Client: The target is a SEC-C domain-containing protein from Planctomycetota: MTALSRGYVWSQGVPMGLYTRQKIENWVSDFCGSDAVLSLSTGIREYAPELLTTFLVAACEARDVEPEEIEEPDLKPALLKLARLQLPASVKLEVPALCGEMLADLESQGRLSGGRVLGAYVRALKEAFAEDASGKPKPITRPGSRIGRNDPCPCGSGRKYKKCCGND

The starting antibody Fv, numbered sequentially along each chain, is: VH: QVQLKESGPGLVAPSQSLSITCTVSGFPIALRYFHWVRQPPGKGLEWLGIIEHDGDTDYDSALMSRLSISKDNSKSQVFLKMNSLQSTDTAMYYCASGLAFDPIGMDYWGQGTLVTVSA VL: DVLMTQTPLSLPVSLGDQASISCRSSQILVDSNGKTYLEWYLQKPGQSPKLLIYKVSRLFSGVPDRFSGSGSGTDFTLKISGVEAEDLGVYYCFQRTHSPYTFGGGTQLEIK

Modelled complex:
């Protein structure tokens, strides 16, 4: 009953295509319960389900696509969001490899065409990932006066406007 | 198995401070943000504040002078402190969590802990 | 701050009916990235609230497709096609587009 704290147990199935997040969660669960994770360090395994879910969700969000439709331009922005998490340094070092292995596995399971090539692309981003993991959010040019102090900053940093671009 | 569990004082005298701990098991909290939400008996849900994955906080405007949210990633705990309690602060207090950078919202909730402010 | 107004406050239904719950915000719920974070939660008697719908119209995992969300700007709607007994309880809309984040006042779905 691992899902009891997340929501109510419902008696009927879920139609295809309406529940993209559920599909992603199922795919991540399959990967994390398979032998594929044995190539990863023990330290990243406890983070892997939520890291991979965040990665795949972020990759789909930019163009509102299904996970089978992920393309190369979707991947770098998604990966770099993970660089901002407060993870142990040793875990952060493995994040590009983890995400790349997931994409390759999706191809081997017939779920993502080109997943091995996309996975290789993501692995190749480890230097960009490591550099961004140490960086600060970039301010943007001052937006209009109608942005609330507590609103998310327009620069996409994830910080409040008052603590980012709204700071004089 | 994922669980969020609030632990609080139950009964508190007016003018004292409230401290509630949300203990998280089943996943590391470094990837998550946490909301505190309360519900006075027989009434609706009231948002109190948030702590982001990076420790940044924000609060309800009317309560912010009395509220403090903090966390300890190594202990998997999130804390709510509220000062200068009054009887109107009597409520069920919940912690709830969402995944950073994910649009999903609060996908995990604790069971809540009742706090009664009474002389 | 954003005020969230739900109507009706109480919605009596017969099992099998369609139910419709409205949530209106005092400000347009679009953030600086063009995104809308509006959610619906169900609280059954004696239980914690549980997520049903996020980002206006997306069903949370395991939620039946008889639930649907829609809307934009300031006007949002939750619909339940063919109400079942397990759907009874209090529904809340919640906006987390503009901090401080705010709940609607709730709508109690109950048997006639």
């Amino acid at each position: 009953m691992t899902a009891l704290s997340r929501g109510y147990v419902w008696s009927q199935g879920v139609p295809m295509g309406l529940y993209t997040r559920q599909k992603i969660e199922n795919w991540v669960s399959d990967f994390c319960g398979s032998d594929a994770v044995l190539s990863l360090s023990t330290g990243i395994r406890e983070y892997a389900p939520e890291l991979l879910t965040t990665f795949l969700v972020a990759a789909c969000e930019a163009r509102d696509v299904e996970p089978e439709e992920i393309e190369e331009p979707d991947l770098k922005p998604a990966l770099l969001k993970l660089a901002r998490l407060q993870l142990p340094a040793s875990v952060k070092l493995e994040v590009p490899a983890l995400c790349g292995e997931m994409l390759a596995d999706l191809e081997s399971q017939g779920r993502l065409s080109g997943g091995r090539v996309l996975g290789a692309y993501v692995r190749a981003l480890k230097e960009a990932f490591a550099e961004d993991a140490s960086g600060k959010p970039k301010p943007i040019t001052r937006p209009g006066s109608r942005i609330g102090r507590n609103d998310p900053c327009p620069c996409g940093s994830g910080r409040k406007y008052k603590k980012c671009c709204g700071n004089d | 198995q994922v669980q969020l569990k609030e632990s609080g004082p139950g009964l508190v005298a007016p003018s004292q401070s409230l401290s509630i701990t949300c203990t998280v098991s089943g996943f590391p909290i470094a990837l998550r943000y946490f909301h505190w939400v309360r519900q006075p008996p027989g009434k609706g849900l009231e948002w109190l504040g948030i702590i982001e994955h990076d420790g940044d906080t924000d609060y309800d405007s009317a309560l912010m002078s009395r509220l403090s949210i903090s966390k300890d990633n190594s202990k998997s705990q999130v804390f709510l402190k509220m000062n200068s309690l009054q009887s109107t602060d009597t409520a069920m207090y919940y912690c709830a969590s969402g995944l950073a950078f994910d649009p999903i919202g609060m996908d995990y909730w604790g069971q809540g802990t009742l706090v009664t402010v009474s002389a | 701050d954003v005020l969230m107004t739900q109507t009706p406050l109480s919605l009596p239904v017969s099992l099998g009916d369609q139910a419709s719950i409205s949530c209106r915000s005092s400000q347009i719920l679009v953030d600086s990235n063009g995104k809308t974070y509006l959610e619906w939660y169900l609280q059954k008697p004696g239980q914690s609230p549980k997520l049903l719908i996020y980002k206006v119209s997306r069903l949370f995992s395991g939620v039946p497709d008889r639930f649907s969300g829609s809307g934009s700007g300031t006007d949002f709607t939750l619909k339940i096609s063919g109400v079942e007994a397990e759907d009874l309880g209090v529904y809340y809309c919640f906006q987390r587009t503009h901090s401080p984040y705010t709940f609607g006042g709730g709508t109690q779905l109950e048997i006639k």

Consultant: Every structure and binding outcome here is a computer prediction rather than a measurement.

Client: Evaluate the effect of heavy-chain D58Q/light-chain P100T on affinity. Asp58 forms a salt bridge with target Lys160, while Pro100 has no steady contact.

Consultant: Predicted affinity shows no discernible change, so the starting design remains the incumbent. The pose shifts, Gln58 only grazes target Gly144, and Thr100 makes no lasting contact. The salt bridge appears dispensable.

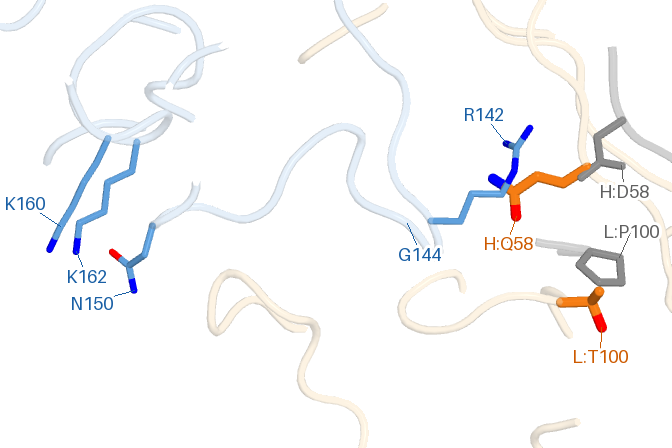
Heavy-chain D58Q/light-chain P100T with target Gly144 and Lys160; old side chains are gray, new ones orange and target residues blue. Dashes in these pictures mark polar contacts in a single prediction; the text follows the consensus of the predictions, so the two can differ.

Client: Estimate whether heavy-chain H53F improves, impairs or maintains binding. His53, in CDR-H2, rests against target Leu85.

Consultant: It likely improves predicted binding, and this design becomes the incumbent. Phe53 keeps Leu85 and also reaches target Arg84. A less polar ring probably suits the leucine and the hydrocarbon stretch of the arginine.

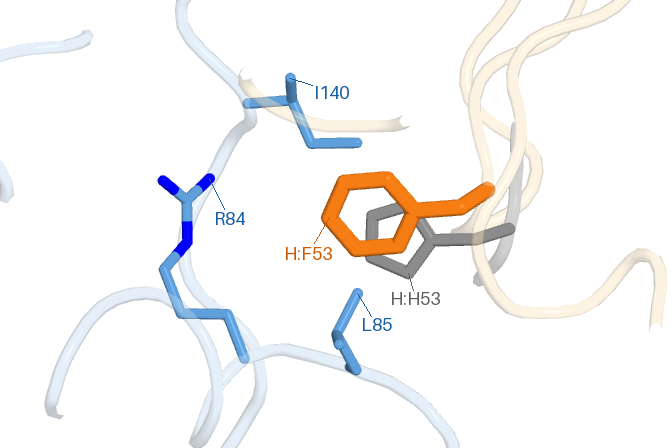
Heavy-chain H53F with target Arg84, Leu85 and Ile140.

Client: What is the expected affinity change for heavy-chain F27L? Phe27, in CDR-H1, lies against target Glu50.

Consultant: None to speak of, so the incumbent stays. Leu27 only brushes Glu50, suggesting that the ring's contact contributes little.

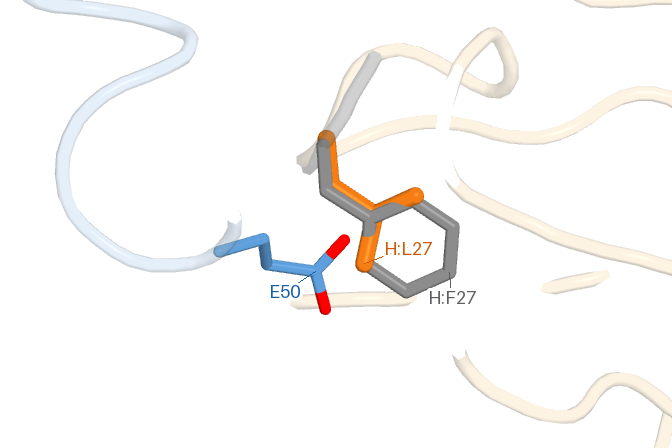
Heavy-chain F27L with target Glu50, the old binder overlaid on the new pose.

Client: Does heavy-chain F101L/light-chain Y101L leave binding intact? Phe101, in CDR-H3, contacts target Thr54, Lys81 and Leu85; Tyr101 has no steady partner.

Consultant: No, it impairs predicted binding and is dropped. In a shifted pose, heavy-chain Leu101 trades Thr54 for target Ile140, and heavy-chain Pro103 leaves target Glu61. Light-chain Leu101 still has no partner. Leucine may fill the phenylalanine's site less well, but either mutation could be responsible.

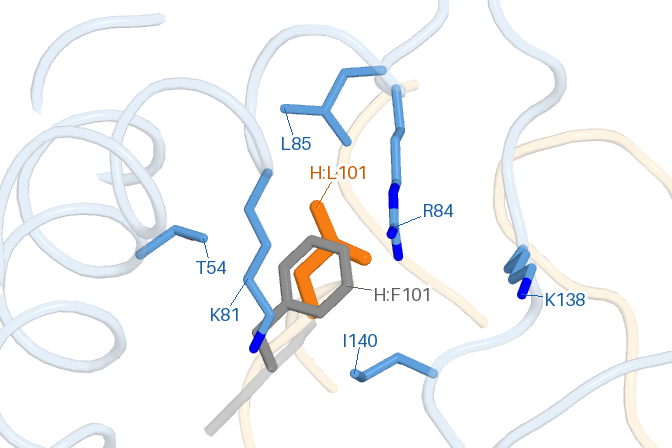
Heavy-chain F101L with target Thr54, Lys81, Leu85 and Ile140.

Client: Evaluate heavy-chain D58S/light-chain Y37W. In the incumbent, neither Asp58 nor Tyr37 touches the target steadily.

Consultant: Predicted affinity decreases, so the incumbent stands. The pose moves, Ser58 skims target Lys160, and Trp37 finds no stable contact. These contacts don't explain the loss.

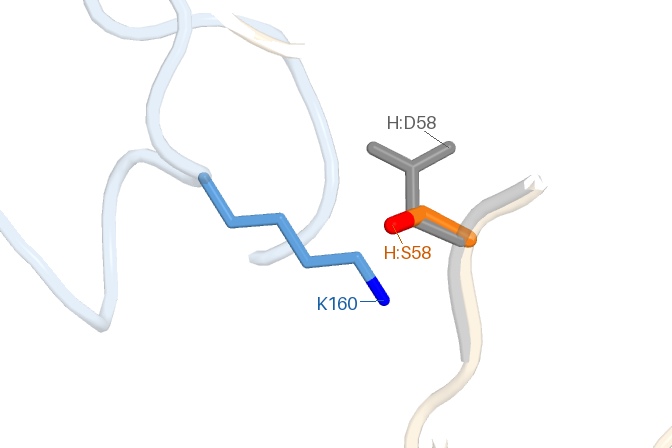
Heavy-chain D58S with target Lys160, the old binder overlaid on the new pose.

Client: Estimate the effect of light-chain R58N/R96A. Arg58, in CDR-L2, forms salt bridges with target Glu61 and Asp64; Arg96 has no steady contact.

Consultant: It likely impairs binding severely, and is discarded. The prediction yields no reliable pose, so new contacts can't be assigned. Removing a positive charge beside an acidic patch is a plausible cause, though losing Arg96 may also matter.

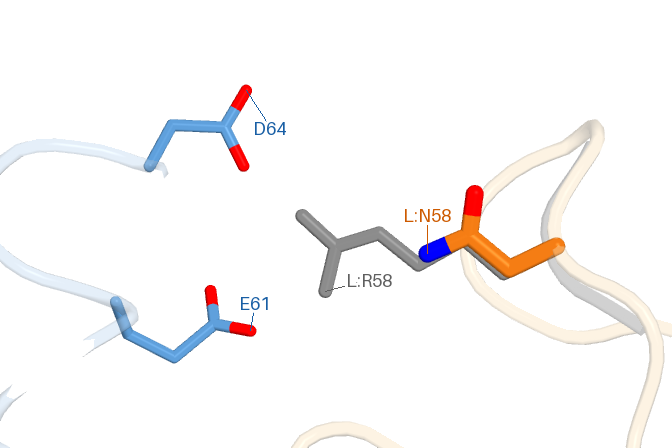
Light-chain R58N with target Glu61 and Asp64, the variant overlaid on the earlier pose.

Client: What is the expected affinity change for heavy-chain P103R? Pro103, in CDR-H3, sits against target Glu61.

Consultant: A large decrease, with no trustworthy pose, so we keep the incumbent. Although arginine could in principle pair with glutamate, proline's compact, rigid ring may be needed to shape this loop.

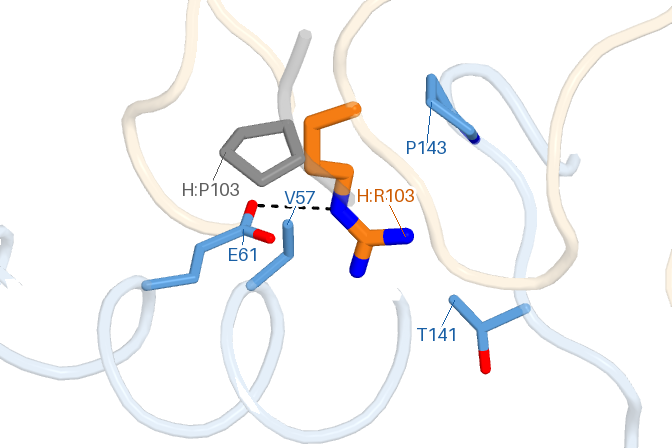
Heavy-chain P103R with target Val57 and Glu61.

Client: Does heavy-chain F27L/light-chain Y101F leave binding intact? Phe27 touches target Glu50, and Tyr101 makes no lasting contact.

Consultant: Yes, predicted binding is essentially untouched, and the incumbent remains. The pose shifts, Leu27 again grazes Glu50, and light-chain Phe101 has no steady partner. Since F27L alone is neutral, the tyrosine's hydroxyl seems unnecessary.

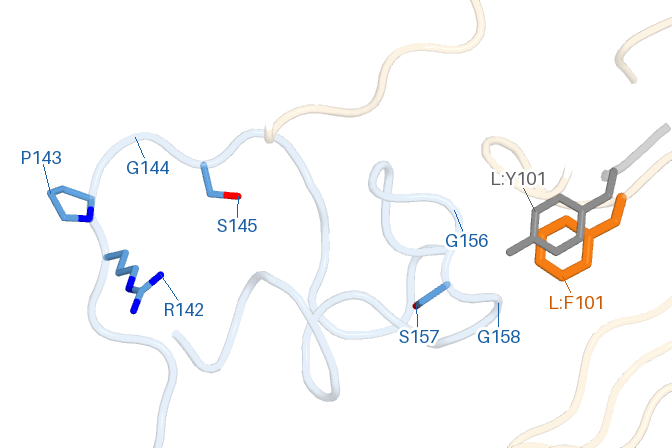
Light-chain Y101F with target residues including Arg142, Pro143 and Ser157.

Client: Evaluate heavy-chain D102I/D107Y. In CDR-H3, Asp102 forms a salt bridge with target Arg21, and Asp107 with target Arg6.

Consultant: Predicted affinity decreases sharply, and the pair is rejected. No dependable pose emerges. Uncharged replacements can't balance those arginines, which probably explains the loss, but I can't divide it between the mutations.

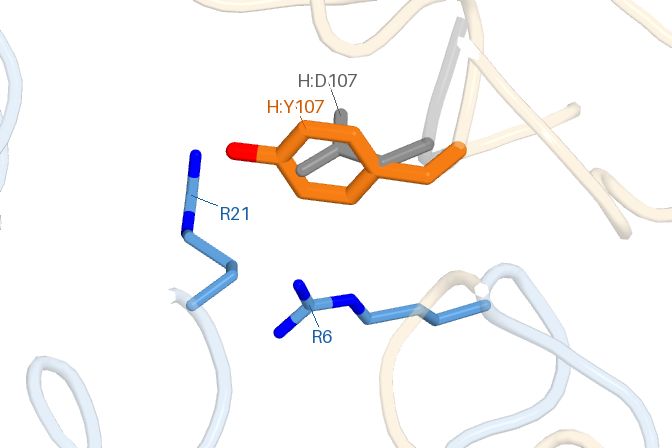
Heavy-chain D107Y with target Arg6 and Arg21, the variant overlaid on the earlier pose.

Client: Estimate the effect of heavy-chain I104V/light-chain R58K. Ile104 leans on target Arg21, while Arg58 pairs with target Glu61 and Asp64.

Consultant: It likely improves predicted binding, and both mutations join H53F in the incumbent. The pose shifts, with Val104 still against Arg21. Lys58 now hydrogen-bonds to target Thr20 and the Gly17 backbone, and forms a salt bridge with target Glu66. Heavy-chain Asp107 gains a bridge to Arg21, and light-chain Tyr37 a hydrogen bond to Glu61. Smaller side chains of similar chemistry may permit a better fit, though neither mutation is isolated.

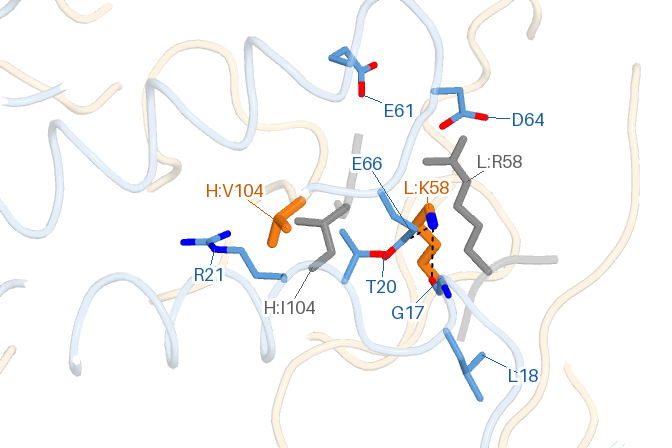
Heavy-chain I104V/light-chain R58K with target Gly17, Thr20, Arg21, Glu61, Asp64 and Glu66.

Client: What is the expected affinity change for heavy-chain Y33D/G55D? Neither Tyr33, in CDR-H1, nor Gly55, in CDR-H2, has a steady target contact.

Consultant: An increase, making this the incumbent. Asp55 hydrogen-bonds to target Gln86, whose amide suits a carboxylate, while Asp33 has no partner. As the pose adjusts, heavy-chain Arg32 moves away from the like-charged target Arg21, and heavy-chain Leu99 and Phe101 leave target Thr54. The new bond and reduced repulsion may both help, but the credit belongs to the pair.

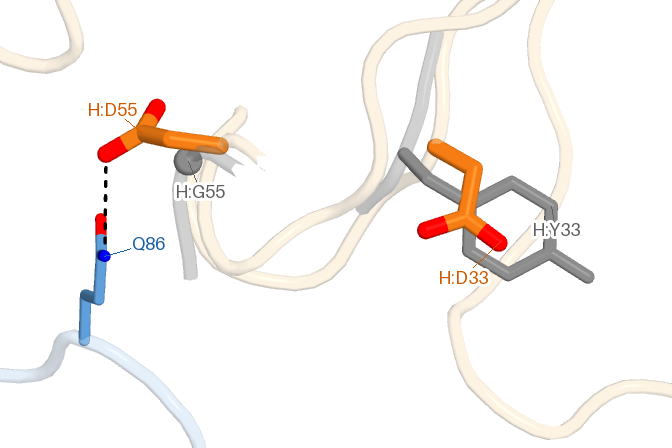
Heavy-chain Y33D/G55D with target Gln86.

Client: Does heavy-chain A30V/light-chain R96A leave binding intact? Ala30 brushes target Leu85 and Gln86, and Arg96 now grazes target Arg159.

Consultant: No, it impairs predicted binding and isn't kept. Val30 rests on Gln86, and Ala96 has no steady contact. In the altered pose, heavy-chain Asp102 loses its bridge to target Arg21, heavy-chain Arg32 approaches that same arginine, and heavy-chain Leu31 leaves Leu85. Poorer charge pairing may contribute.

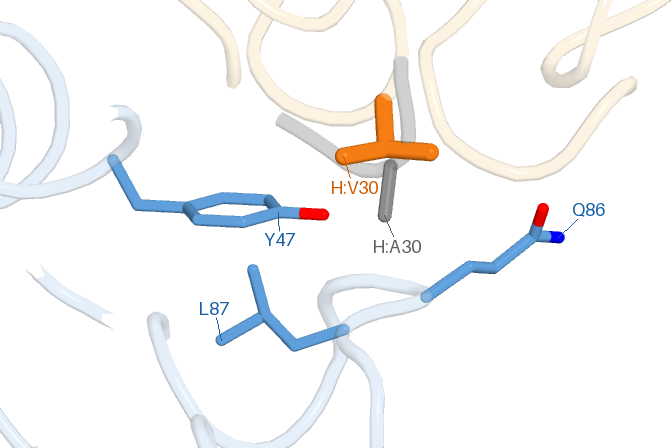
Heavy-chain A30V with target Tyr47, Gln86 and Leu87.

Client: Evaluate heavy-chain A30V alone, starting from the same light contact with target Leu85 and Gln86.

Consultant: There is no discernible effect on predicted affinity, and the incumbent stays. Val30 nestles against target Tyr47 and Gln86 without evident benefit. That implicates light-chain R96A in the previous loss, perhaps because Arg96 supports the neighboring loops.

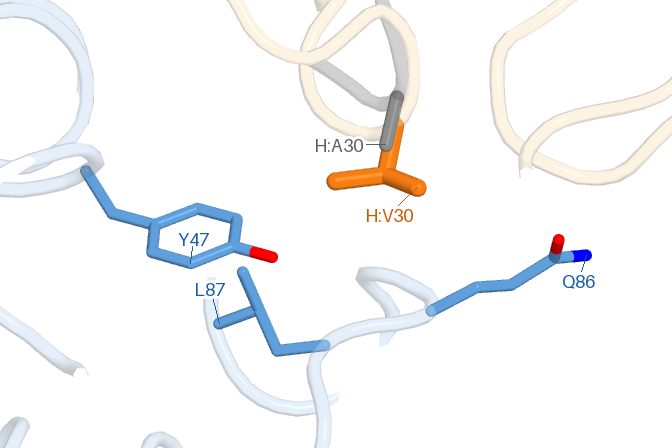
Heavy-chain A30V on its own, with target Tyr47, Gln86 and Leu87.

Client: Estimate the effect of light-chain N33K. Asn33, in CDR-L1, makes no steady target contact.

Consultant: It likely maintains predicted binding, so it isn't adopted. Lys33 touches target Asp168 without forming a salt bridge. Nearby, light-chain Lys35 loses its bridge to target Glu61 but hydrogen-bonds to the target Ala62 backbone. Gains and losses may simply cancel.

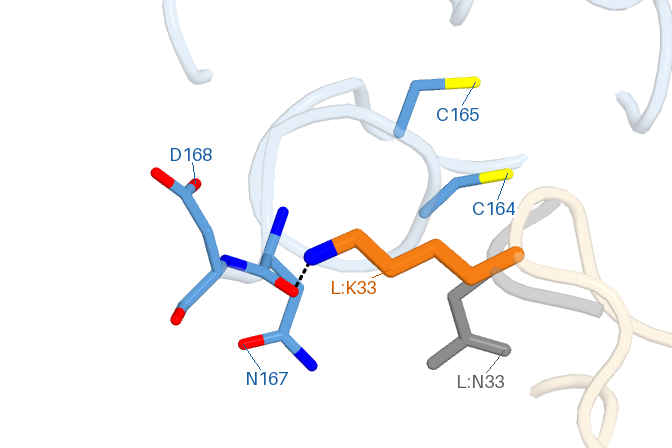
Light-chain N33K with target Asn167 and Asp168.

Client: What is the expected affinity change for heavy-chain D54W/D56Y? Asp54 skims target Arg84 and Gln86, and Asp56 skims target Lys160 and Lys162.

Consultant: A decrease, so the incumbent holds. The pose shifts and both rings make only glancing contacts, Trp54 around target Arg84, Gln86 and Lys138, and Tyr56 with target Ile140 and Arg142. Heavy-chain Glu52 also loses its salt bridge to target Lys163. This basic region probably prefers an acidic CDR-H2 to extra bulk.

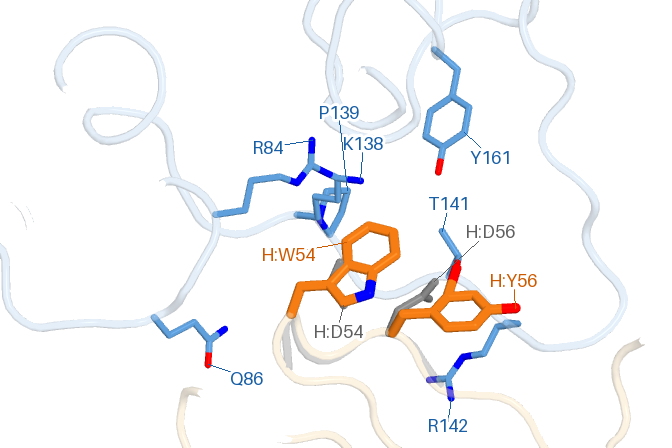
Heavy-chain D54W/D56Y with target Arg84, Gln86, Lys138 and Arg142, the old binder overlaid on the new pose.

Client: Does heavy-chain L99K/V104Y leave binding intact? Leu99, in CDR-H3, contacts target Glu50 and Thr53, and Val104 contacts target Arg21.

Consultant: No, predicted binding is impaired, and we keep the incumbent. Lys99 bridges to Glu50 and hydrogen-bonds to Thr53, while Tyr104 touches Arg21 and target Val57. But the pose shifts, breaking the salt bridges from heavy-chain Asp102 to Arg21 and light-chain Lys35 to target Glu61. The new contacts seem not to repay those losses.

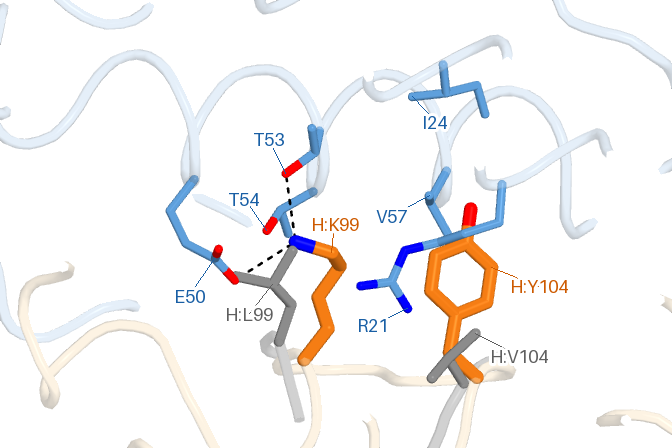
Heavy-chain L99K/V104Y with target Arg21, Glu50, Thr53 and Val57.

Client: Evaluate heavy-chain L99K/light-chain H98D. Leu99 lies against target Glu50 and Thr53, and His98 grazes target Ser157.

Consultant: Predicted affinity decreases greatly, and the pair is dropped. In a shifted pose, Lys99 again bridges to Glu50 but sits near the positive target Arg21, and Asp98 has no steady contact. Both designs with Lys99 fare worse, suggesting it is a poor substitute for leucine, though it never appears alone.

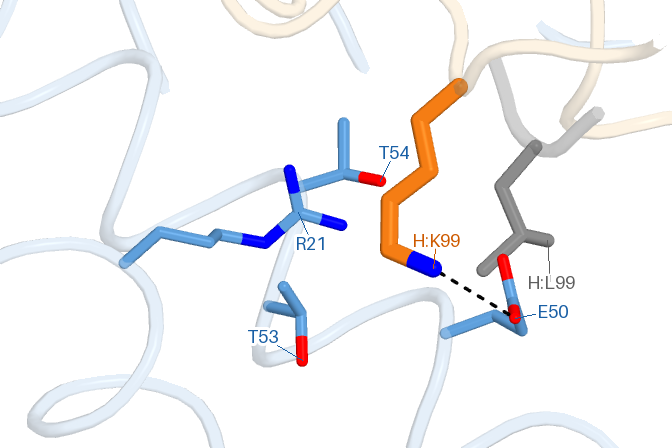
Heavy-chain L99K with target Arg21, Glu50, Thr53 and Thr54.

Client: Which design is best overall?

Consultant: The one carrying heavy-chain Y33D/H53F/G55D/I104V and light-chain R58K. It has a confidently modelled interface and is predicted to bind far better than the starting design: VH: QVQLKESGPGLVAPSQSLSITCTVSGFPIALRDFHWVRQPPGKGLEWLGIIEFDDDTDYDSALMSRLSISKDNSKSQVFLKMNSLQSTDTAMYYCASGLAFDPVGMDYWGQGTLVTVSA VL: DVLMTQTPLSLPVSLGDQASISCRSSQILVDSNGKTYLEWYLQKPGQSPKLLIYKVSKLFSGVPDRFSGSGSGTDFTLKISGVEAEDLGVYYCFQRTHSPYTFGGGTQLEIK

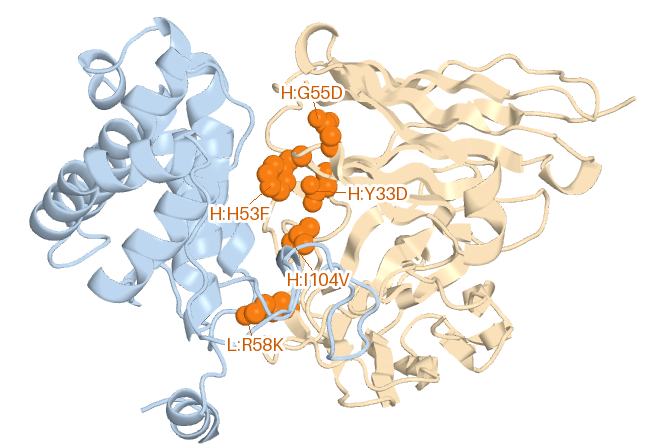
The final complex, with the target pale blue, the binder pale orange and side chains that differ from the start as orange spheres.

Client: What does this target want from a binder?

Consultant: The predictions favor nonpolar packing flanked by matched charges. Heavy-chain Leu31 covers target Tyr47, Leu51, Leu85 and Leu87, while heavy-chain Phe53, the only isolated improvement, meets target Arg84 and Leu85. In CDR-H3, they favor keeping Leu99 against target Glu50 and Thr53, aromatic Phe101 against target Lys81 and Arg84, rigid Pro103 against target Val57 and Glu61, and a small hydrophobic residue at 104.

Acidic heavy-chain residues suit the basic and polar sites: Asp102 and Asp107 at target Arg21, Glu52 at target Lys163, and Asp55 at target Gln86. Positive residues suit the acidic sites: heavy-chain Arg32 at target Glu50, and light-chain Lys35 and Lys55 around target Glu61 and Asp64. Several of these preferences rest on modelled contacts or paired mutations alone.

The predictions argue against arginine at heavy-chain 103 and, less firmly, lysine at heavy-chain 99, replacing the CDR-H2 or CDR-H3 aspartates with bulky uncharged residues, and removing the positive charge at light-chain 58 or 96. They give little reason to chase a new contact that disturbs the pairing with target Arg21.